# Nanobody design review: PilT protein domain protein

The target was the PilT protein domain protein from Actinomycetes.

Target sequence: MITRTVLLDTNALLWLTAAPNKMSPQVLELLATPSTELVVSAASAWEVSIKTNTGKLPGGQALLSVWDETISNLRAETIAIDSADAIMAGALPWPHRDPFDRMLITQAARRALTLATSDPIMIQGALSPTIDTRRDT

Starting nanobody, numbered sequentially: EVQLVESGGGLVQAGGSLRLSCVASGITDDERSGAWYRQPPGNERDWVATIGNDYIFLADSVKGRFTVSRDNAKNTLYLQMNSLEPEDTATYYCWDIDRQIWGQGTLVTVSS

Backbone model:
């Protein structure tokens, strides 16, 4: 079943904005379709900021400087992190400890969003529908 | 072929109760992990509850009124809905986490 509202994980956001050729052509076409609503979490902004400031994301400062414009150009909606998101994300009995991944899985489940990701750990741990961005749908 | 079939919906007066069932056909494992979502008429689909191996999460709007459970012998997830309000009117959908499939939905209408 094709969903119309998709939460991008952080890597999917980076691929879509800077390396779309890494996505499968079918997924890229789906995400570009006008009826597909894209969603970006504050958790991804937080993750990008941390990785940029620790030297783990080349080009991150440029992205951060135009973050709002980048999101607007994707016609994406942003979502904040609320306490219910945080409480559930912290309580997941998932052995994967990355706090950003736990937040994204939580927000997708709680908001009935499909999670777009290339990470098999995220696909396996997701609590809502996923799109594997490396594979045709 | 695995299919999910929701049942138990219907018309109920405010304050009433309903129990929804989600039966998984065509599977042989005996443990279900899944979620309940609902789509009010003319609105986006909302999350209601998630049940996994060792956890249950409920949306704030239904805490204290709804509970989720499963019967592994019947490959069935349940949503018990108590103290129903007109705002609970929606088509309720079951989502299976492991197989990543939706059911067809069951309509719940709560009259004032």
């Amino acid at each position: 079943m094709i969903t119309r509202t998709v939460l991008l994980d952080t890597n999917a956001l980076l691929w879509l904005t800077a390396a779309p050729n890494k996505m499968s052509p079918q997924v890229l076409e789906l995400l570009a379709t006008p009826s597909t609503e894209l969603v970006v979490s504050a958790a991804s902004a937080w993750e990008v900021s941390i990785k940029t400031n620790t030297g783990k994301l080349p080009g991150g400062q440029a992205l951060l400087s135009v973050w709002d414009e980048t999101i607007s150009n994707l016609r994406a909606e942003t979502i904040a992190i609320d306490s219910a998101d945080a409480i559930m994300a912290g309580a997941l009995p998932w052995p994967h400890r990355d706090p950003f991944d736990r937040m994204l899985i939580t927000q997708a489940a709680r908001r009935a969003l499909t999670l777009a990701t290339s990470d098999p750990i995220m696909i396996q741990g997701a609590l809502s529908p996923t799109i594997d961005t490396r594979r045709d749908t | 072929e695995v299919q999910l079939v929701e049942s138990g919906g219907g018309l109920v007066q405010a304050g009433g109760s309903l129990r929804l069932s989600c039966v998984a056909s065509g599977i042989t494992d005996d443990e279900r992990s899944g979620a309940w979502y609902r789509q009010p008429p003319g609105n986006e689909r909302d999350w209601v509850a998630t049940i996994g191996n060792d956890y249950i999460f409920l949306a704030d709007s239904v805490k204290g009124r709804f509970t989720v459970s499963r019967d592994n012998a019947k490959n069935t997830l349940y949503l018990q809905m108590n103290s129903l309000e007109p705002e609970d009117t929606a088509t309720y959908y079951c989502w299976d986490i492991d197989r990543q499939i939706w059911g067809q939905g069951t309509l719940v209408t709560v009259s004032s």

All structures and binding effects here were computed rather than measured, so however plausible, they remain predictions.

## Trial 1: S33→P

The binder's S33, in CDR1, had no stable contact with the target. Replacing it with proline was predicted to diminish binding sharply, and the starting design remained the baseline. The variant could not be placed reliably on the target. Proline restricts the backbone and may have altered the loop, but the contacts offered no explanation.

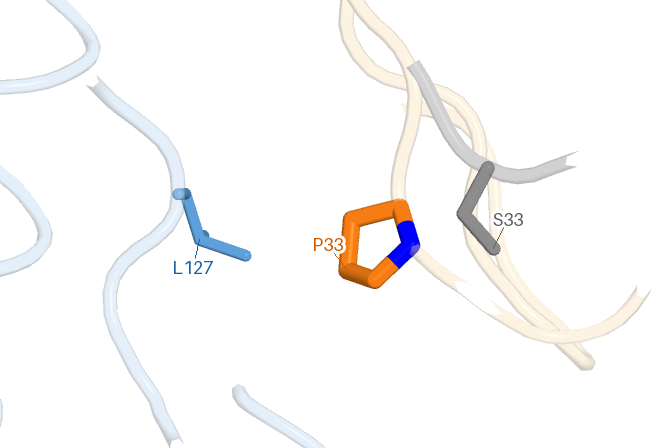
S33→P near target L127, overlaid on the baseline pose, with the old side chain gray, the new one orange and target residues blue. Each close-up shows one of several predicted models, with close polar atoms joined by dashes; the text goes by what most predictions agree on, which may be fewer bonds.

## Trial 2: S33→P/Q100→D

The same proline was paired with a mutation of CDR3's Q100, which hydrogen-bonded to target T130. The pair ranked far worse than the baseline and was dropped. No dependable pose emerged. Since proline alone had fared similarly, the trial said little about aspartate.

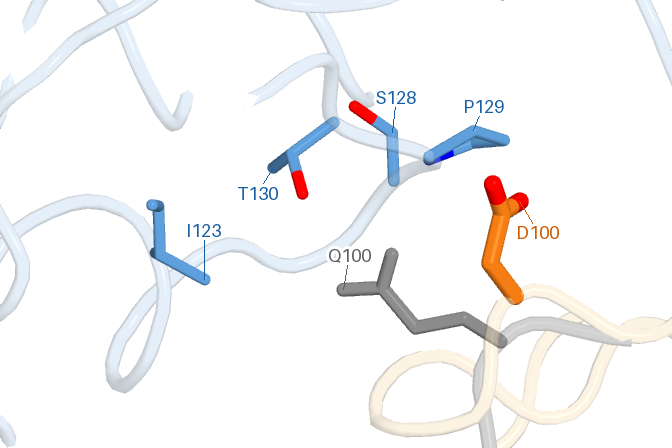
Q100→D overlaid on the baseline pose, beside target I123, S128, P129 and T130.

## Trial 3: Y55→W/W95→R/I97→P

In CDR2, Y55 rested against target P93. In CDR3, W95 lay against target S128 and P129, while I97 grazed target A126 and L127. Mutating all three was predicted to be harmful, so the baseline stood. The new pose was uncertain; losing the broad ring of W95 was one possible cause.

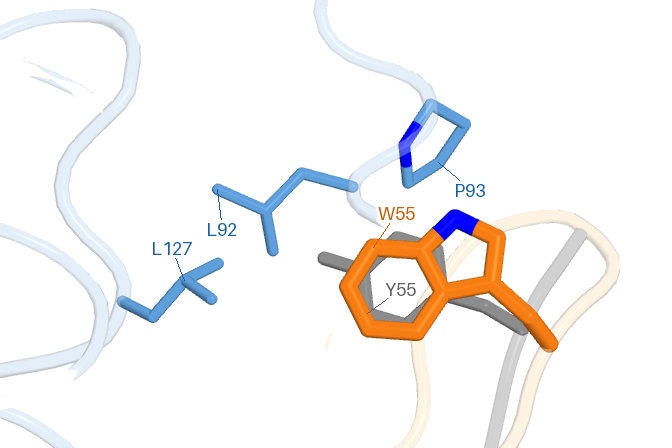
Y55→W superimposed on the baseline pose, with target L92, P93 and L127.

## Trial 4: R99→H/Q100→N

Of these CDR3 neighbors, R99 made no lasting target contact and Q100 bonded to target T130. The variant ranked far worse and was set aside. Its placement was unresolved. The shorter asparagine might not have reached T130, although its effect could not be separated from that of losing arginine.

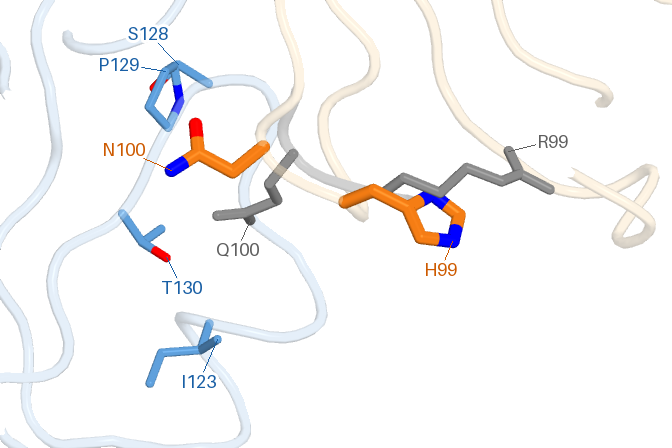
R99→H/Q100→N overlaid on the baseline pose, near target I123 and S128 to T130.

## Trial 5: F57→Y/I97→Q

CDR2's F57 sat against target M88, A91 and L92, and the binder's I97 brushed target A126 and L127. These mutations were predicted to diminish binding, and neither was kept. There was no trustworthy pose to inspect, but tyrosine's hydroxyl may have been a poor match for the nonpolar patch around F57.

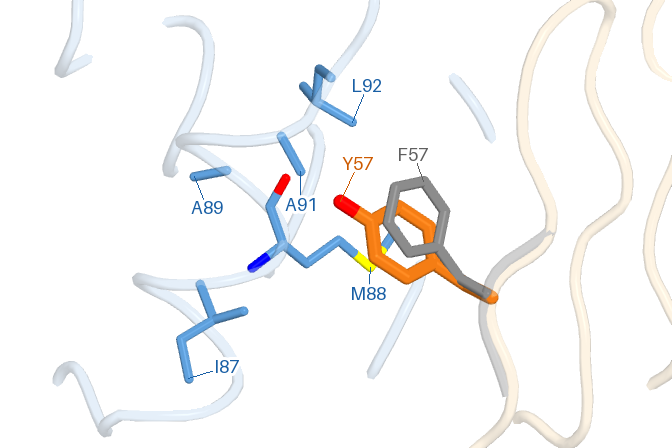
F57→Y superimposed on the baseline pose, among target residues including M88, A91 and L92.

## Trial 6: F57→Y/I97→L

Tyrosine again replaced the binder's F57 at target M88, A91 and L92, while the lightly engaged I97 became leucine. This combination ranked far worse than the baseline and was discarded. It too lacked a reliable pose. The shared tyrosine was a reasonable suspect, though it was never tested alone.

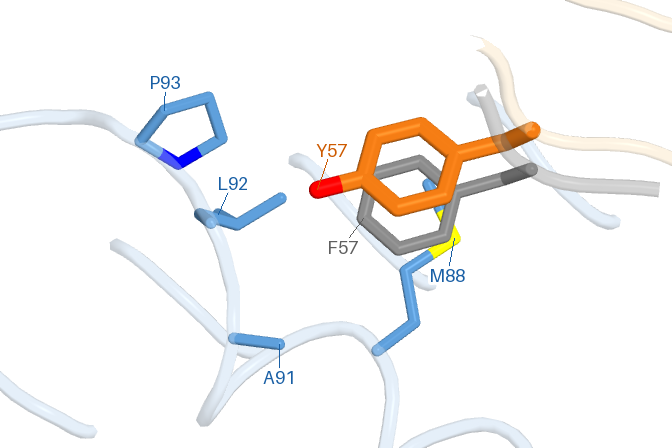
F57→Y with target M88, A91, L92 and P93.

## Trial 7: Y55→L/W95→Y/Q100→N

This trial changed the binder's Y55 at target P93, W95 at target S128 and P129, and Q100 at target T130. A large loss of binding was predicted, leaving the baseline in place. The new contacts could not be established. Each replacement was smaller than the original, which may have left the interface underfilled.

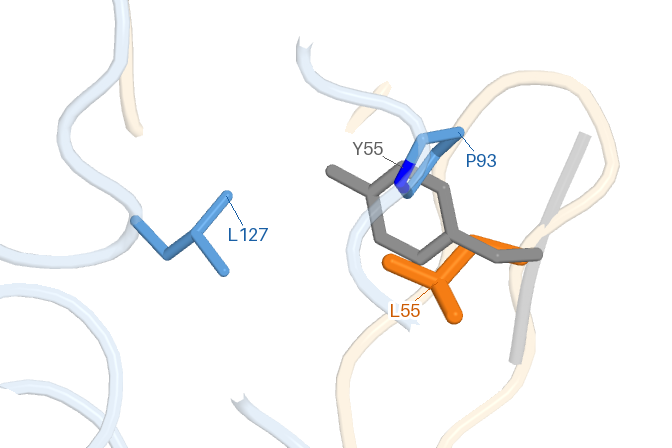
Y55→L overlaid on the baseline pose, near target P93 and L127.

## Trial 8: Y55→R/F57→Y/I97→T

The binder's Y55 and F57 together covered target M88, A91, L92 and P93, while I97 skimmed target A126 and L127. Their replacement was predicted to be very harmful and was not adopted. With the binding mode uncertain, one could only infer that more polar side chains suited this largely nonpolar surface poorly.

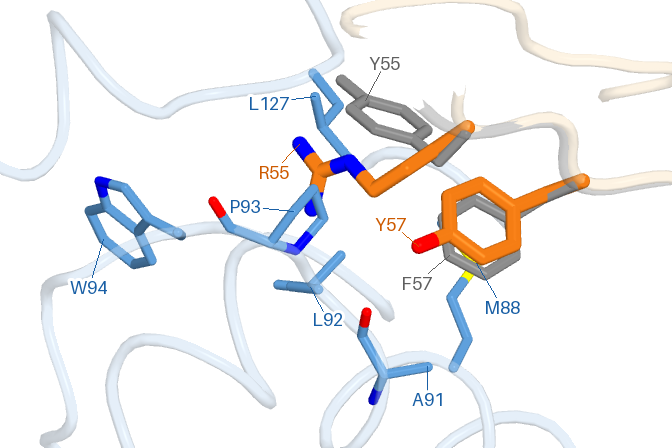
Y55→R/F57→Y overlaid on the baseline pose, with target M88, A91 to W94 and L127.

## Trial 9: Y55→R/W95→F/Q100→Y

Before mutation, the binder's Y55 met target P93, W95 met target S128 and P129, and Q100 bonded to target T130. The variant ranked far worse, so the starting design stayed on. No well-defined complex was obtained, and any of the three mutations could have been responsible.

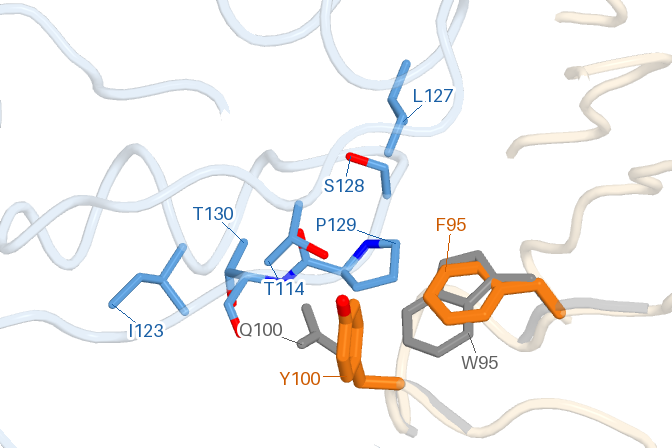
W95→F/Q100→Y superimposed on the baseline pose, with target T114, I123 and L127 to T130.

## Trial 10: S33→P/I97→K

The binder's S33 had no regular partner, and I97 made only glancing contact with target A126 and L127. Together, the mutations were predicted to boost binding, and both entered the baseline.

P33 still made no steady contact, but K97 hydrogen-bonded to the backbone of target Q124. Because proline alone had ranked far worse, lysine accounted for the recovery. Its long, positively charged side chain probably suited the end of this target helix, where backbone carbonyls would be available. Whether lysine needed the proline was not tested.

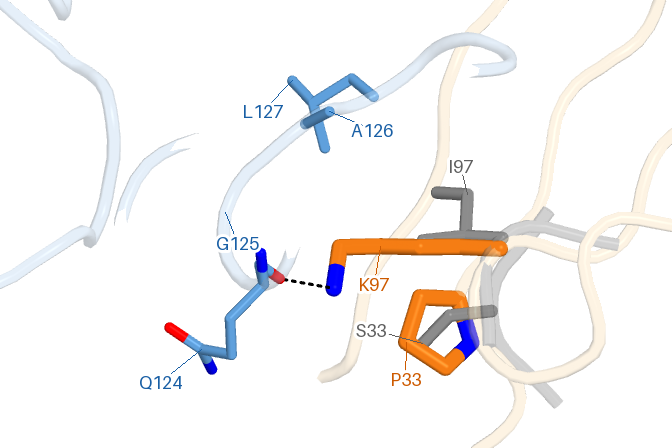
S33→P/I97→K beside target Q124, G125, A126 and L127.

## Trial 11: D54→S/K97→R

CDR2's D54 had no persistent target contact, whereas K97 bonded to the backbone of target Q124. The pair ranked worse and was not retained. S54 lightly touched target P93, and R97 kept the Q124 bond while leaning on target A126. These contacts did not explain the decline.

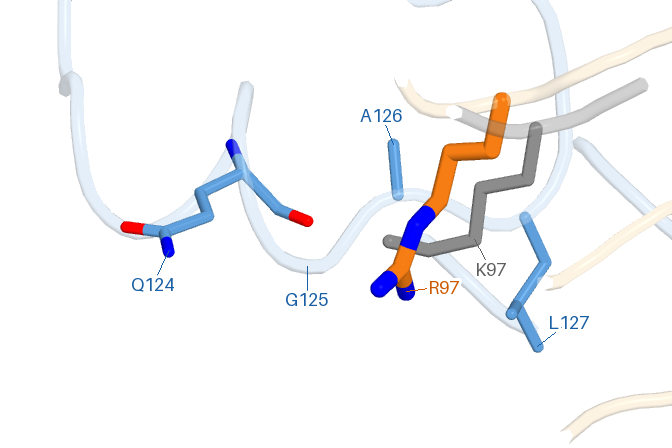
K97→R next to target Q124 through L127.

## Trial 12: Y55→F

This mutation removed only the hydroxyl of the binder's Y55, which lay against target P93. It was predicted to be helpful and was carried forward. F55 preserved the P93 contact, and the binder's P33 now rested on target L127. Aromatic rings stack well against proline, so the ring apparently sufficed, and removing the hydroxyl may have let the neighboring loops settle closer.

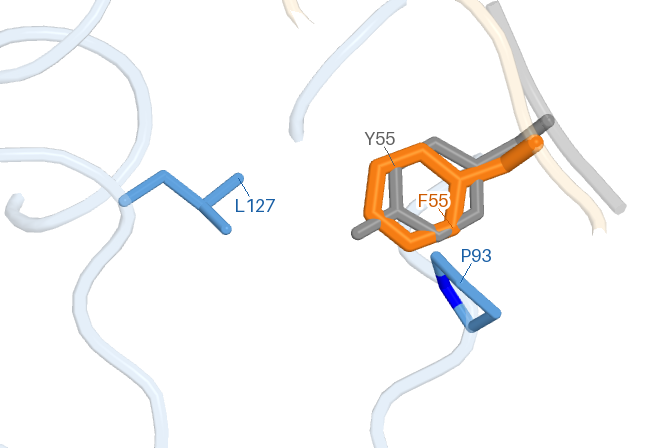
Y55→F with target P93 and L127.

## Trial 13: P33→W/K97→L/Q100→K

In the updated baseline, the binder's P33 touched target L127. K97 hydrogen-bonded to the target backbone at I123, Q124 and A126, and Q100 did so at T130. Replacing them was predicted to diminish binding greatly, and the baseline held.

The binder shifted position. W33 had no stable partner, L97 lay against target L127, and K100 bonded to the backbone of target A126. Binder T50 lost its contact with L127, while binder E44 came near the like-charged target E37. Leucine's side chain cannot donate hydrogen bonds, so losing the lysine anchor was a likely contributor, as was tryptophan's bulk.

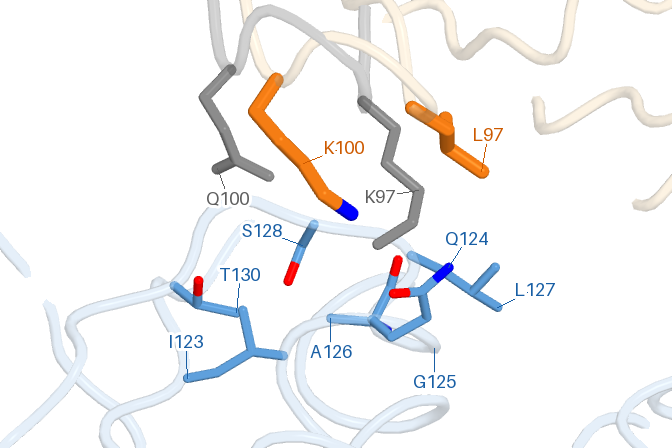
K97→L/Q100→K with target I123 to S128 and T130.

## Trial 14: G34→S/G52→V/Q100→D

Neither G34 in CDR1 nor G52 in CDR2 consistently touched the target, while Q100 bonded to the backbone of target T130. This variant ranked better and became the baseline.

S34 made no steady contact, but V52 reached target P93 and D100 lay against target P129. Binder K97 also settled against target Q124, although binder T50 lost contact with target L127. Added nonpolar coverage of P93 plausibly helped, but no mutation was isolated. The T130 bond was evidently dispensable in this combination.

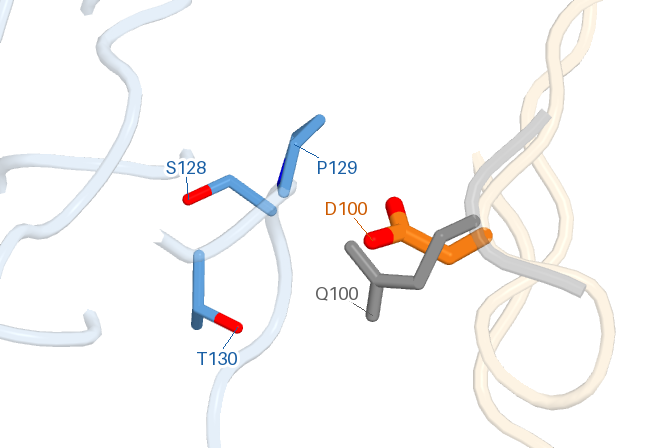
Q100→D beside target S128, P129 and T130.

## Trial 15: P33→V/N53→E/F55→Y

The binder's P33 contacted target L127; in CDR2, N53 grazed target P93 and F55 rested on it. The mutations were predicted to be harmless but brought no gain, so the baseline was unchanged.

V33 and Y55 kept their predecessors' contacts, and E53 had no stable partner. Packing was lost between binder K97 and target Q124, and between binder D100 and target P129. Phenylalanine's earlier advantage may have depended on context or been offset by the other mutations.

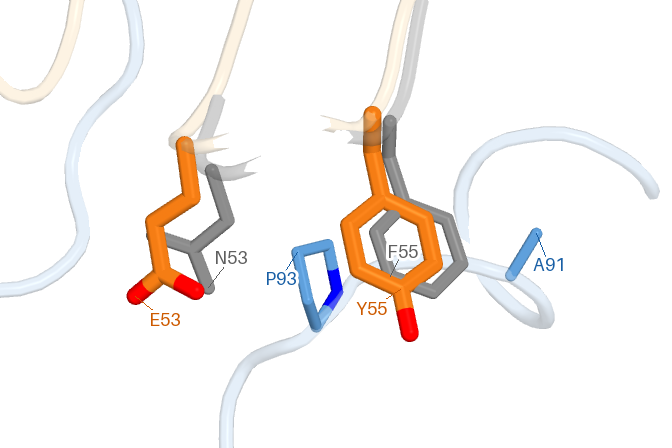
N53→E/F55→Y near target A91 and P93.

## Trial 16: D29→L/N53→E

CDR1's D29 had no lasting target contact, and the binder's N53 only brushed target P93. The pair was predicted to boost binding, and both were kept. L29 likewise had no steady partner, while E53 now lay against P93, perhaps through its longer carbon chain. Glutamate had not made that contact in trial 15, so its surroundings seemed to matter, and an indirect contribution from L29 remained possible.

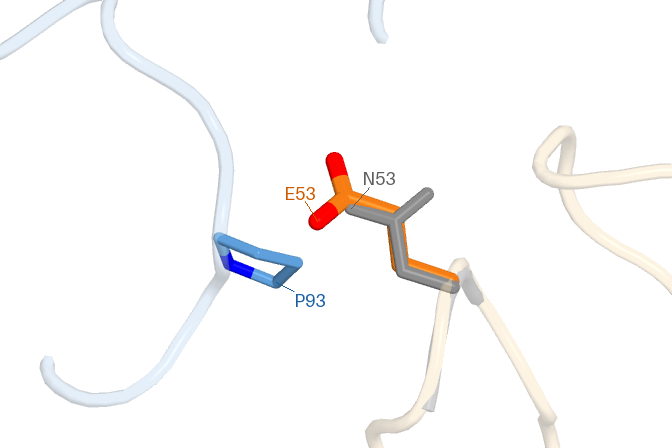
N53→E beside target P93.

## Trial 17: F55→M/K97→R/D100→P

The binder's F55 covered target P93, and D100 touched target P129. K97 lay along target Q124 and bonded to the backbone of target I123 and A126. Changing all three was predicted to be harmful, and none was adopted.

M55 contacted target A91 and P93, while P100 had no stable contact. R97 stayed against target Q124 but bonded to its backbone instead, and binder Y37 gained a bond to the backbone of target L127. Both variants carrying R97 ranked worse, suggesting that lysine fitted this site better, although arginine was never tested alone.

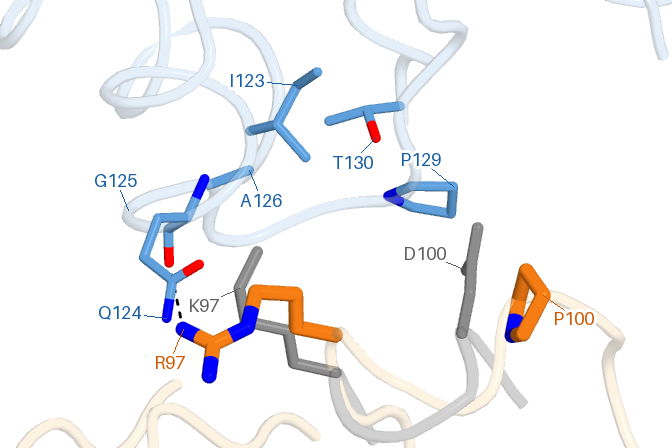
K97→R/D100→P with target I123 to A126, P129 and T130.

## Final design: D29→L/S33→P/G34→S/G52→V/N53→E/Y55→F/I97→K/Q100→D

The best design came from trial 16 and included the mutations kept in trials 10, 12 and 14. It ranked far better than the start, and its interface was predicted with confidence.

Final sequence: EVQLVESGGGLVQAGGSLRLSCVASGITLDERPSAWYRQPPGNERDWVATIVEDFIFLADSVKGRFTVSRDNAKNTLYLQMNSLEPEDTATYYCWDKDRDIWGQGTLVTVSS

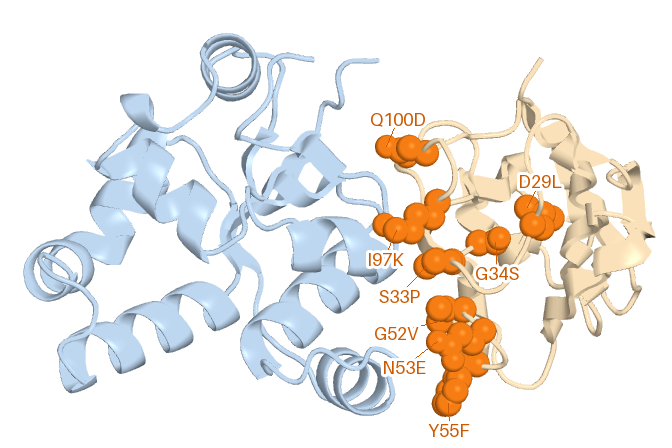
The final complex, with the target pale blue, the binder pale orange and side chains that differ from the start as orange spheres.

## What the target wants from a binder

The predictions favored aromatic and nonpolar coverage, anchored by hydrogen bonds to the target backbone. In CDR2, F57 covered target M88, A91 and L92, while V52, E53 and the ring of F55 gathered around target P93. The binder's W95 spanned target L127 to P129, with D100 and W102 also meeting P129. A compact residue at binder position 33, proline or valine, reached target L127. The clearest polar preference was lysine at binder position 97, bonding to the backbone around target I123 to A126.

The framework also carried the modelled interface: Y37 bonded to the backbone of target A109, Y37 and R45 met target A112, and W47 covered target M88, A109 and R110. These binder positions were never varied.

The predictions argued against P33 without K97. Variants with tyrosine at binder position 57, tryptophan at 33, or replacements for W95 or K97 also ranked worse, though always alongside other mutations, so those cautions were less certain.